A methionine on one of the target's helices lies at the heart of this site, its flexible, oily side chain joining leucine and isoleucines in a patch bordered by charged residues. The target is a phasin domain-containing protein from Bacteroidota, and the binder is a 71-residue helical minibinder.

Target sequence: MGFTACNSKIDEKTLSEINQFGTDWTALGEQASTWSQQLTETATQAKEFAAKQSEMVATTANIKDEAMKAKIAEMAQSATANSEKLESMTTEWNSFKTTWDETTTQFTEWKEKVAKGEIKPADAVKGLADFKTKMSDAQARFESWNTAYAETKTSCDQNMAAADELAKSIENPSAKK

Starting binder: MSLREKIMEKIEEFQRELKKQKNREKALKELKKFLKEIKKMIEEDGDDDEDLFDEFEERLYLIFYAVLMRS

Predicted structure:
């Protein structure tokens, strides 16, 4: 009677699911990296615009047109609020990125142990479920940030367009709005 | 050419130079220097017309806003 090696062999379905999780985790990380670049670019632009608008409030404080002063002040207030929201997202993202990188390392080391037969089959199934929960939580967090980012980006774009329209009306005062 | 026309001509020239300036702090210093120049032009015409200066001052601050917001 021959014995196969007992224990330490993970069935093919579990190994396939571990490999698929790694692929999905990497794809989410690439998506998150692209989004982070967009966030950084928009945050930089929003900060520069907010600084410009704040300076213009001070510079135009002496004009007598109260409606114009109020409009300039309102646009500056919105610009500052948008910039602060993007900076807050950047801070939260950097903290999340640190946790993401730690989890990536944990998964990579764990997967290597599974491949070496150092993880019992039941523990491999449980470990994968735990990693899937972490990915689900990360996905939910990223979707919340992406929604907030899209709203703030739209507000930034609208505010910049309003500033451009105001500048045009100053340059062509005979034109009706 | 009237005083107003002379001042407007200088404002157009200033606006063209302002569009070339990348540094907002330096641009503001140039604006304040230019405002002193306009005030001197009004005073030298023999009429210290505070309403006329106030009109051009407001116009120049708005032009400054328009140029810098669109740059």
């Amino acid at each position: 009677m021959g014995f196969t090696a007992c224990n330490s062999k993970i069935d093919e379905k579990t190994l396939s699911e571990i490999n698929q999780f790694g692929t999905d985790w990497t794809a989410l990380g690439e998506q998150a990296s692209t989004w982070s670049q967009q966030l950084t670019e928009t945050a930089t632009q929003a900060k520069e615009f907010a600084a410009k608008q704040s300076e213009m409030v001070a510079t135009t404080a002496n004009i007598k047109d109260e409606a114009m002063k109020a409009k300039i002040a309102e646009m500056a207030q919105s610009a500052t609020a948008n910039s602060e929201k993007l900076e807050s997202m950047t801070t939260e993202w950097n903290s999340f990125k640190t946790t993401w990188d730690e989890t990536t390392t944990q998964f990579t080391e764990w997967k290597e142990k599974v491949a070496k037969g150092e993880i019992k089959p039941a523990d491999a199934v449980k470990g994968l479920a735990d990693f899937k929960t972490k990915m689900s939580d990360a996905q939910a967090r990223f979707e919340s940030w992406n929604t907030a980012y899209a709203e703030t980006k739209t507000s930034c774009d609208q505010n910049m367009a309003a500033a451009d329209e105001l500048a045009k009306s100053i340059e062509n005062p005979s034109a009706k709005k | 050419m009237s005083l107003r026309e002379k001042i407007m001509e200088k404002i157009e020239e200033f606006q063209r130079e302002l569009k070339k300036q990348k540094n907002r702090e330096k641009a503001l210093k140039e604006l304040k220097k230019f405002l002193k120049e306009i005030k001197k032009m009004i005073e030298e015409d023999g009429d210290d017309d505070e309403d006329l200066f106030d009109e051009f001052e407001e116009r120049l601050y708005l032009i400054f806003y328009a140029v810098l917001m669109r740059s």

Every structure and binding outcome here is predicted, and none is measured. The binder's third helix supplies most of the starting interface, lying across that methionine, target M56, and target I170. Each candidate makes substitutions in the template, the best binder so far, and is compared with it.

## Arginine at the tail

What does S71→R do at the binder's C-terminus? Computed binding stays level. The serine forms a backbone hydrogen bond with target K52, whereas the arginine only grazes that lysine. Binder L62 picks up target I63 and binder M69 picks up target F49, but the exchange brings no net gain, and the template stands.

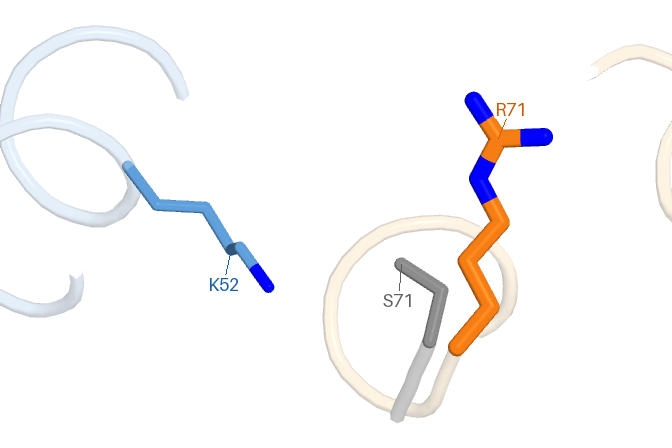
S71→R beside target K52, with the old side chain in gray, the new in orange and target residues in blue. Throughout, dashed lines are the polar contacts of just the one model drawn; a bond that most other predictions lack is treated as absent in the text.

## A leucine isomer

How does L62→I fare? It is predicted to diminish binding and is dropped. Binder L62 rests against target I170, while the isoleucine version cannot be placed reliably on the target. Isoleucine is equally hydrophobic but branches next to the backbone, so shape or helix preference probably matters here.

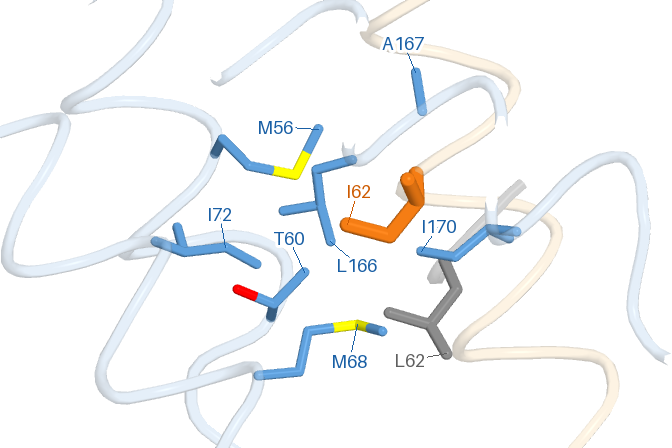
L62→I with target residues including M68, I72 and I170.

## More hydrophobic side chains

What follows from combining Y65→F, A66→V and R70→Y? Computed binding goes down, and the template is unchanged. Binder Y65 sits among target M56, I72, L166 and I170, and A66 fits against target A167, I170 and E171. Binder R70 forms salt bridges with target D164 and E171. The candidate has no dependable pose. Valine may crowd the alanine's space, and tyrosine cannot supply arginine's charge, but these effects cannot be separated.

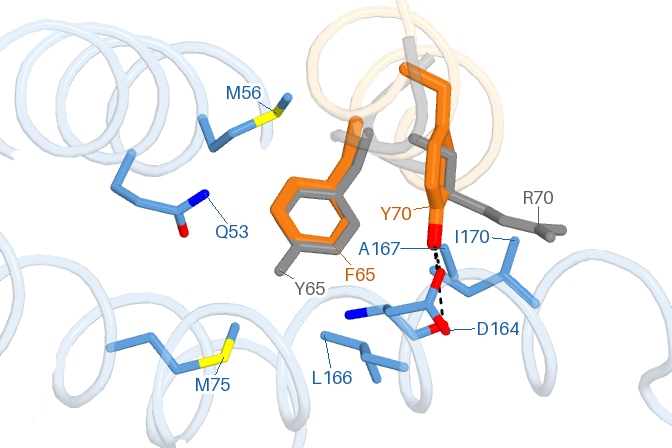
Y65→F and R70→Y with target residues including M56, D164 and I170.

## Serine, proline and leucine

Does the binder tolerate E58→S, F64→P and R70→L together? This candidate is predicted to bind more weakly and is set aside. In the template, E58 hydrogen-bonds to the backbone of target K64, and F64 touches target M56. The new binding geometry is uncertain. Proline could disrupt the contact helix, and leucine removes the charge that pairs with target D164 and E171.

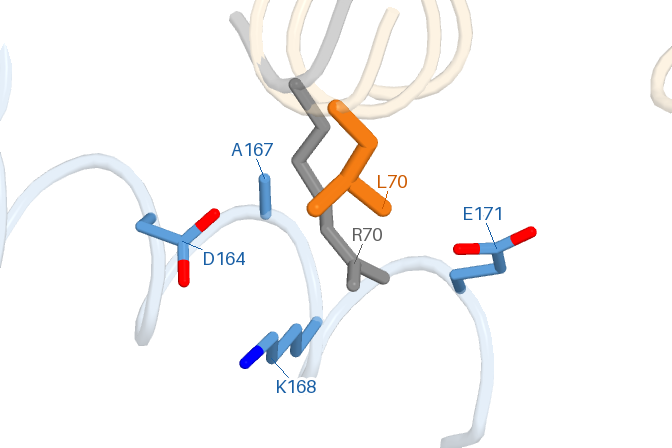
R70→L with target D164, A167, K168 and E171.

## Tryptophans at the rim

What happens with R24→W, D54→W and L62→I? The candidate is inferior by the score, lacks a reliable pose and is discarded. Binder R24 ordinarily pairs with target E55, and binder D54 with target K64. Tryptophan can form neither salt bridge. However, L62→I already lowers computed binding alone, so the tryptophans' share is unknown.

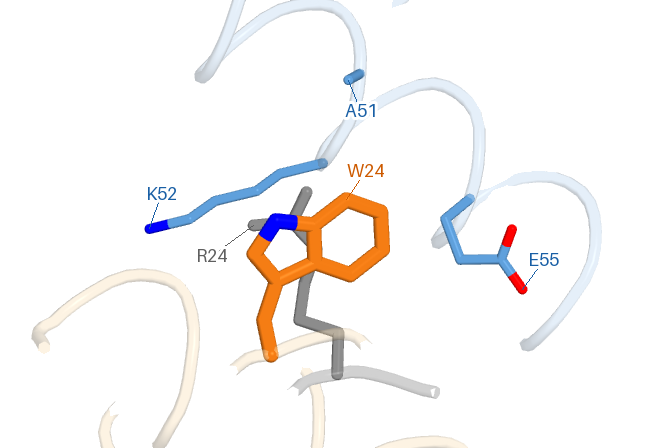
R24→W with target A51, K52 and E55.

## Rings at 66 and 68

What is the effect of A66→H with L68→F? Computed binding goes down sharply, and neither is kept. Binder A66 lies close against the target helix bearing A167 and I170, while L68 meets target M56. No trustworthy pose emerges with the rings. Crowding is a plausible cause, especially where histidine replaces a lone methyl group, though neither change is tested alone.

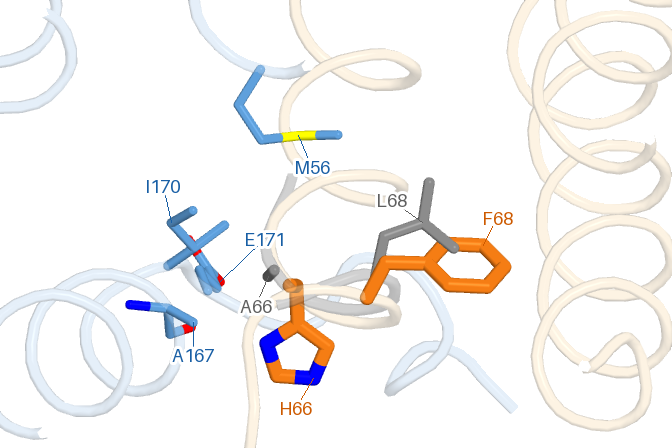
A66→H and L68→F with target M56, A167, I170 and E171.

## Replacing acidic residues

How do E25→Q, D54→R and E58→P perform together? They are predicted to diminish binding, so the template stays. Binder E25 has no lasting target contact, but D54 and E58 both engage target K64. The candidate's placement is unresolved. Arginine may repel the lysine that aspartate attracts, and proline may distort the binder's helix.

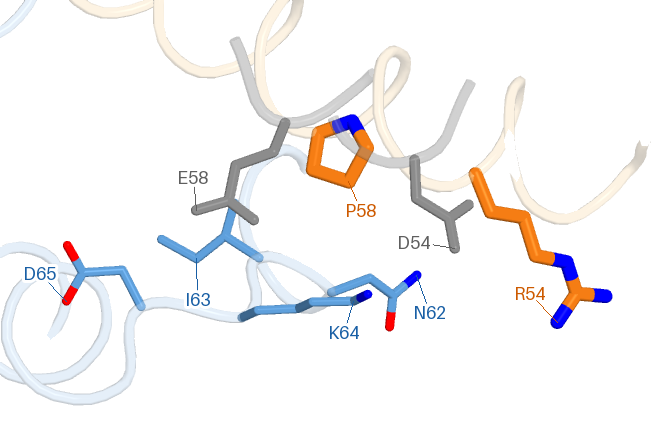
D54→R and E58→P with target N62, I63, K64 and D65.

## Aliphatic for aromatic

What comes of K36→E, Y61→L and F64→I? This candidate is far inferior by the score and is dropped. Binder Y61 leans on target T59 and F64 on target M56, while K36 makes no regular contact. Losing both rings could leave the surfaces poorly matched, but without a dependable pose the cause remains open.

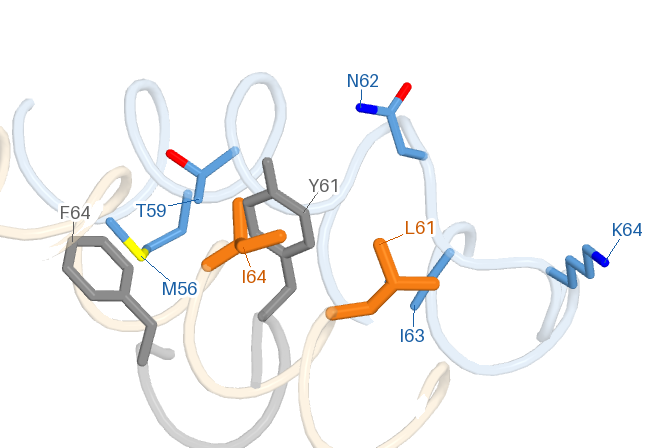
Y61→L and F64→I, overlaid on the earlier design's pose, with target residues including M56 and T59.

## The hydroxyl at 61

Does Y61→F alone make a difference? Computed binding is essentially unchanged, and the template retains tyrosine. Either ring lies against target T59, suggesting that the hydroxyl contributes little.

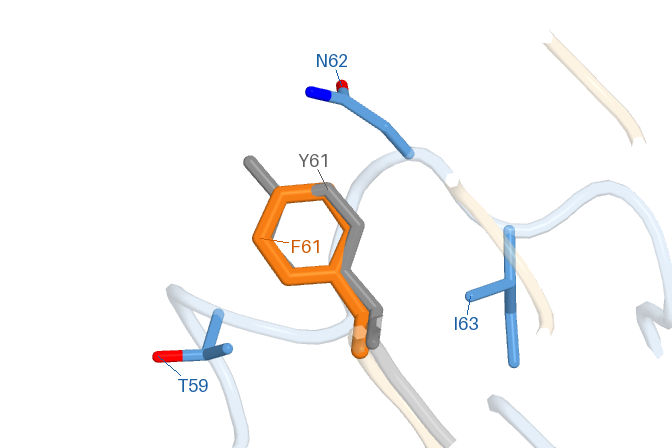
Y61→F with target T59, N62 and I63.

## Carboxylates at 58 and 69

What do E58→D and M69→E do as a pair? They are predicted to boost binding, and this candidate becomes the template. Binder E58 touches target I63 and bonds to the backbone of target K64, but lies near the like-charged target D65. The shorter aspartate nestles against I63 and K64 and hydrogen-bonds to the backbone of both K64 and D65, apparently a better fit to this loop.

Binder M69 simply rests on target K52 and Q53. Glutamate instead makes a backbone hydrogen bond with K52, hydrogen-bonds to Q53 and reaches target A163 and A167. Elsewhere, binder R24 gains a hydrogen bond to target T59, E57 a salt bridge to target K64, and Y61 contact with target I63. Binder F64 leaves target M56, and S71 loses its bond to target K52. The added polar contacts may explain the gain, but neither substitution can claim it alone.

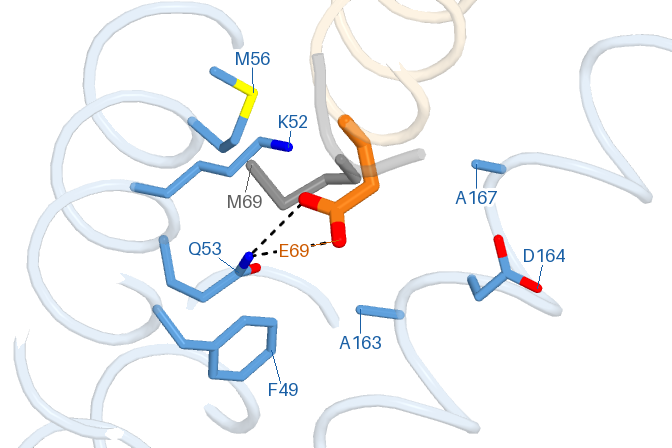
M69→E with target residues including K52, Q53, A163 and A167.

## The hydroxyl at 65

How does Y65→F behave by itself? It is about equal by the score and is not adopted. Phenylalanine keeps tyrosine's contacts with target M56, L166 and I170 while giving up T60 and I72. The ring, rather than its hydroxyl, seems to do the work.

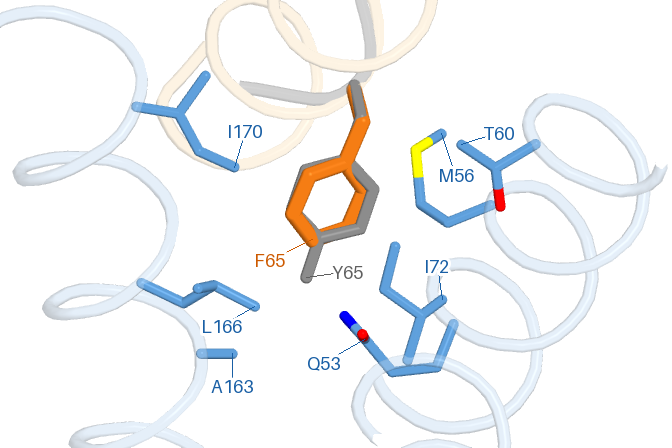
Y65→F with target residues including M56, L166 and I170.

## The tail revisited

What does S71→R do in the current template? This time computed binding goes up, and arginine is carried forward. Serine and arginine both merely brush target K52, so the contacts do not explain the gain.

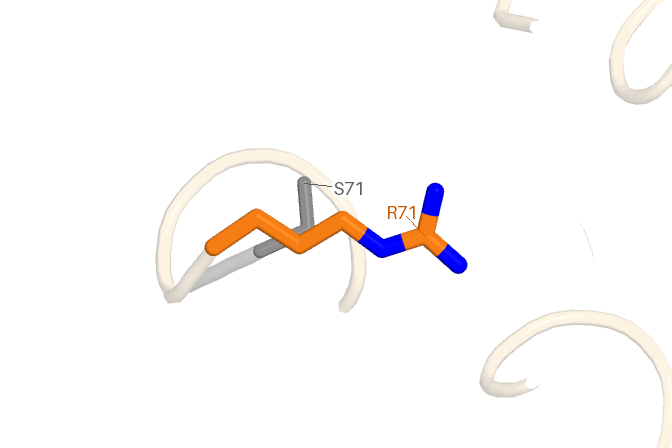
S71→R, with no target residue close enough to draw.

## Lysine in the second helix

What is the result of L28→K? The candidate is predicted to bind more weakly and is discarded. Neither side chain holds a contact with the target. Yet binder Y65 loses target T60, and binder E69 loses target A163 and its backbone bond with target K52. A new salt bridge from binder K19 to target E171 does not compensate. The leucine may support the binder's fold and so position the contact helix.

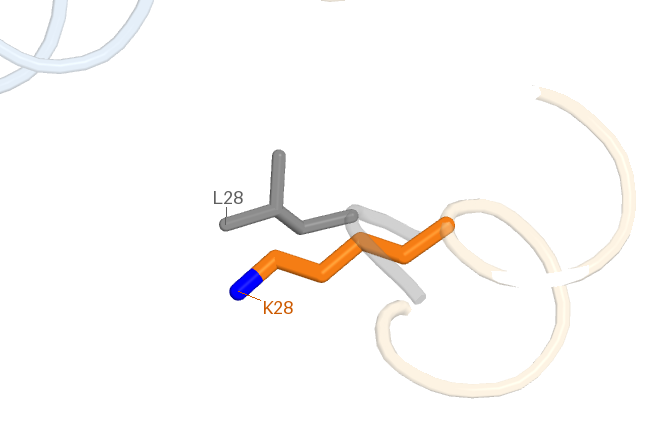
L28→K, with no target residue near enough to show.

## Smaller side chains

How do Y61→L, Y65→F and L68→V fare together? Computed binding goes down steeply, and the template stands. Leucine at 61 keeps target I63 but loses T59, and valine at 68 no longer reaches target M56. Binder F65 retains only M56 from tyrosine's broad hydrophobic patch. Binder E69 shifts toward target T59 and the like-charged E55, while binder R24 loses hold of both. Since Y65→F alone is neutral, the smaller residues at 61 and 68 are the likelier causes, separately or jointly.

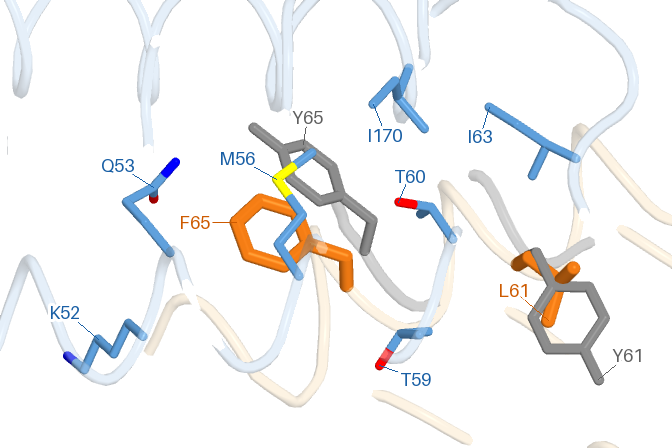
Y61→L and Y65→F with target residues including M56, T59 and I63.

## Isoleucine, phenylalanine and glycine

What happens when F64→I, Y65→F and R71→G come together? The candidate is superior by the score and becomes the template. Isoleucine takes over phenylalanine's contact with target T59. Binder F65 keeps all the tyrosine's partners and adds target A167. Glycine gives up a glancing contact with target K52, and binder R24 loses its salt bridge to target E55. The central ring may be better seated, but no single substitution can be credited. Evidently F64→I, part of an earlier steep decline, is acceptable in this setting.

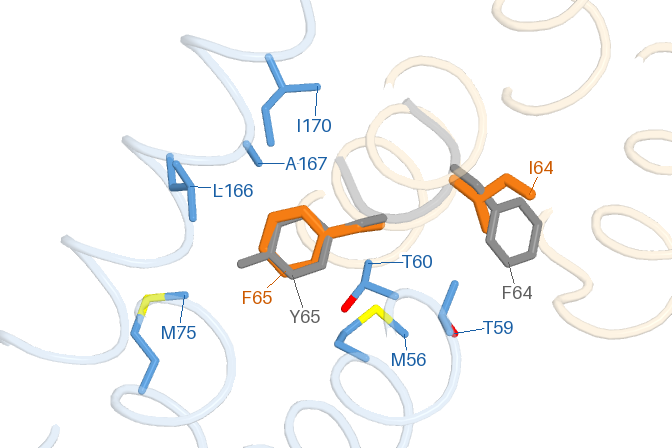
F64→I and Y65→F with target residues including M56, T59 and A167.

## An amide at 69

Do K40→R and E69→N shift the balance? Computed binding holds steady, and neither is adopted. Binder position 40 stays clear of the target. Asparagine preserves glutamate's hydrogen bonds with target K52 and Q53 but loses A163 and A167, and binder F65 also loses A167. Hydrogen bonding may therefore matter more than negative charge at 69.

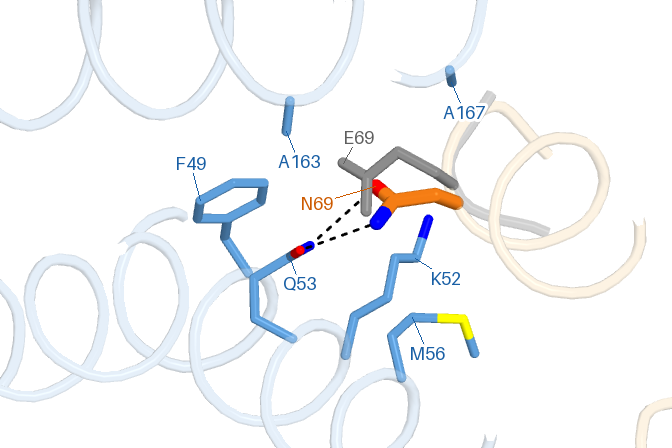
E69→N with target residues including K52, Q53 and A167.

## What the predictions favor

The best design overall carries E58→D, F64→I, Y65→F, M69→E and S71→G. It has a confidently modelled interface and is predicted to bind far more tightly than the starting binder.

Final binder: MSLREKIMEKIEEFQRELKKQKNREKALKELKKFLKEIKKMIEEDGDDDEDLFDEFEDRLYLIIFAVLERG

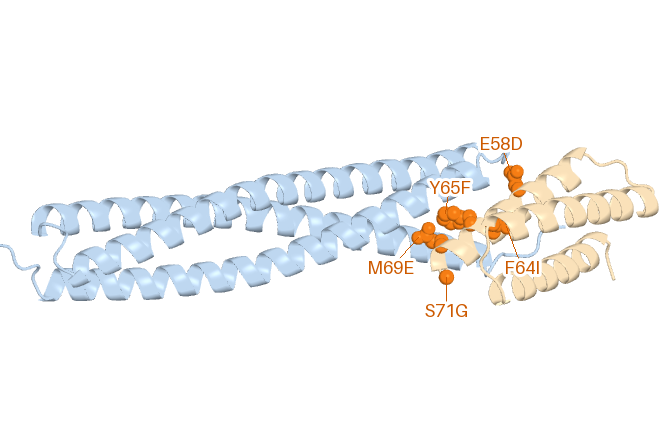
The final complex, with the target in pale blue, the binder in pale orange and side chains that differ from the start as orange spheres.

The predictions favor a hydrophobic center on the binder's third helix. Position 65 takes an aromatic ring, phenylalanine or tyrosine, against target M56, I72, L166 and I170. Around it, the favored choices are leucine at 62 and 68, a ring at 61 and a small alanine at 66, with isoleucine acceptable at 64.

At the edges, the favored binder offers D54 and E57 to target K64, and a short D58 to the backbone of that loop. It places a hydrogen-bonding residue at 69 beside target K52 and Q53, and R70 against target D164 and E171.

The clearest things to avoid are isoleucine at binder 62 and lysine at binder 28, each unfavorable alone. Combined substitutions also caution against proline in the contact helix, bulk at 66, shrinking 61 and 68, and removing the charges at 54 and 70.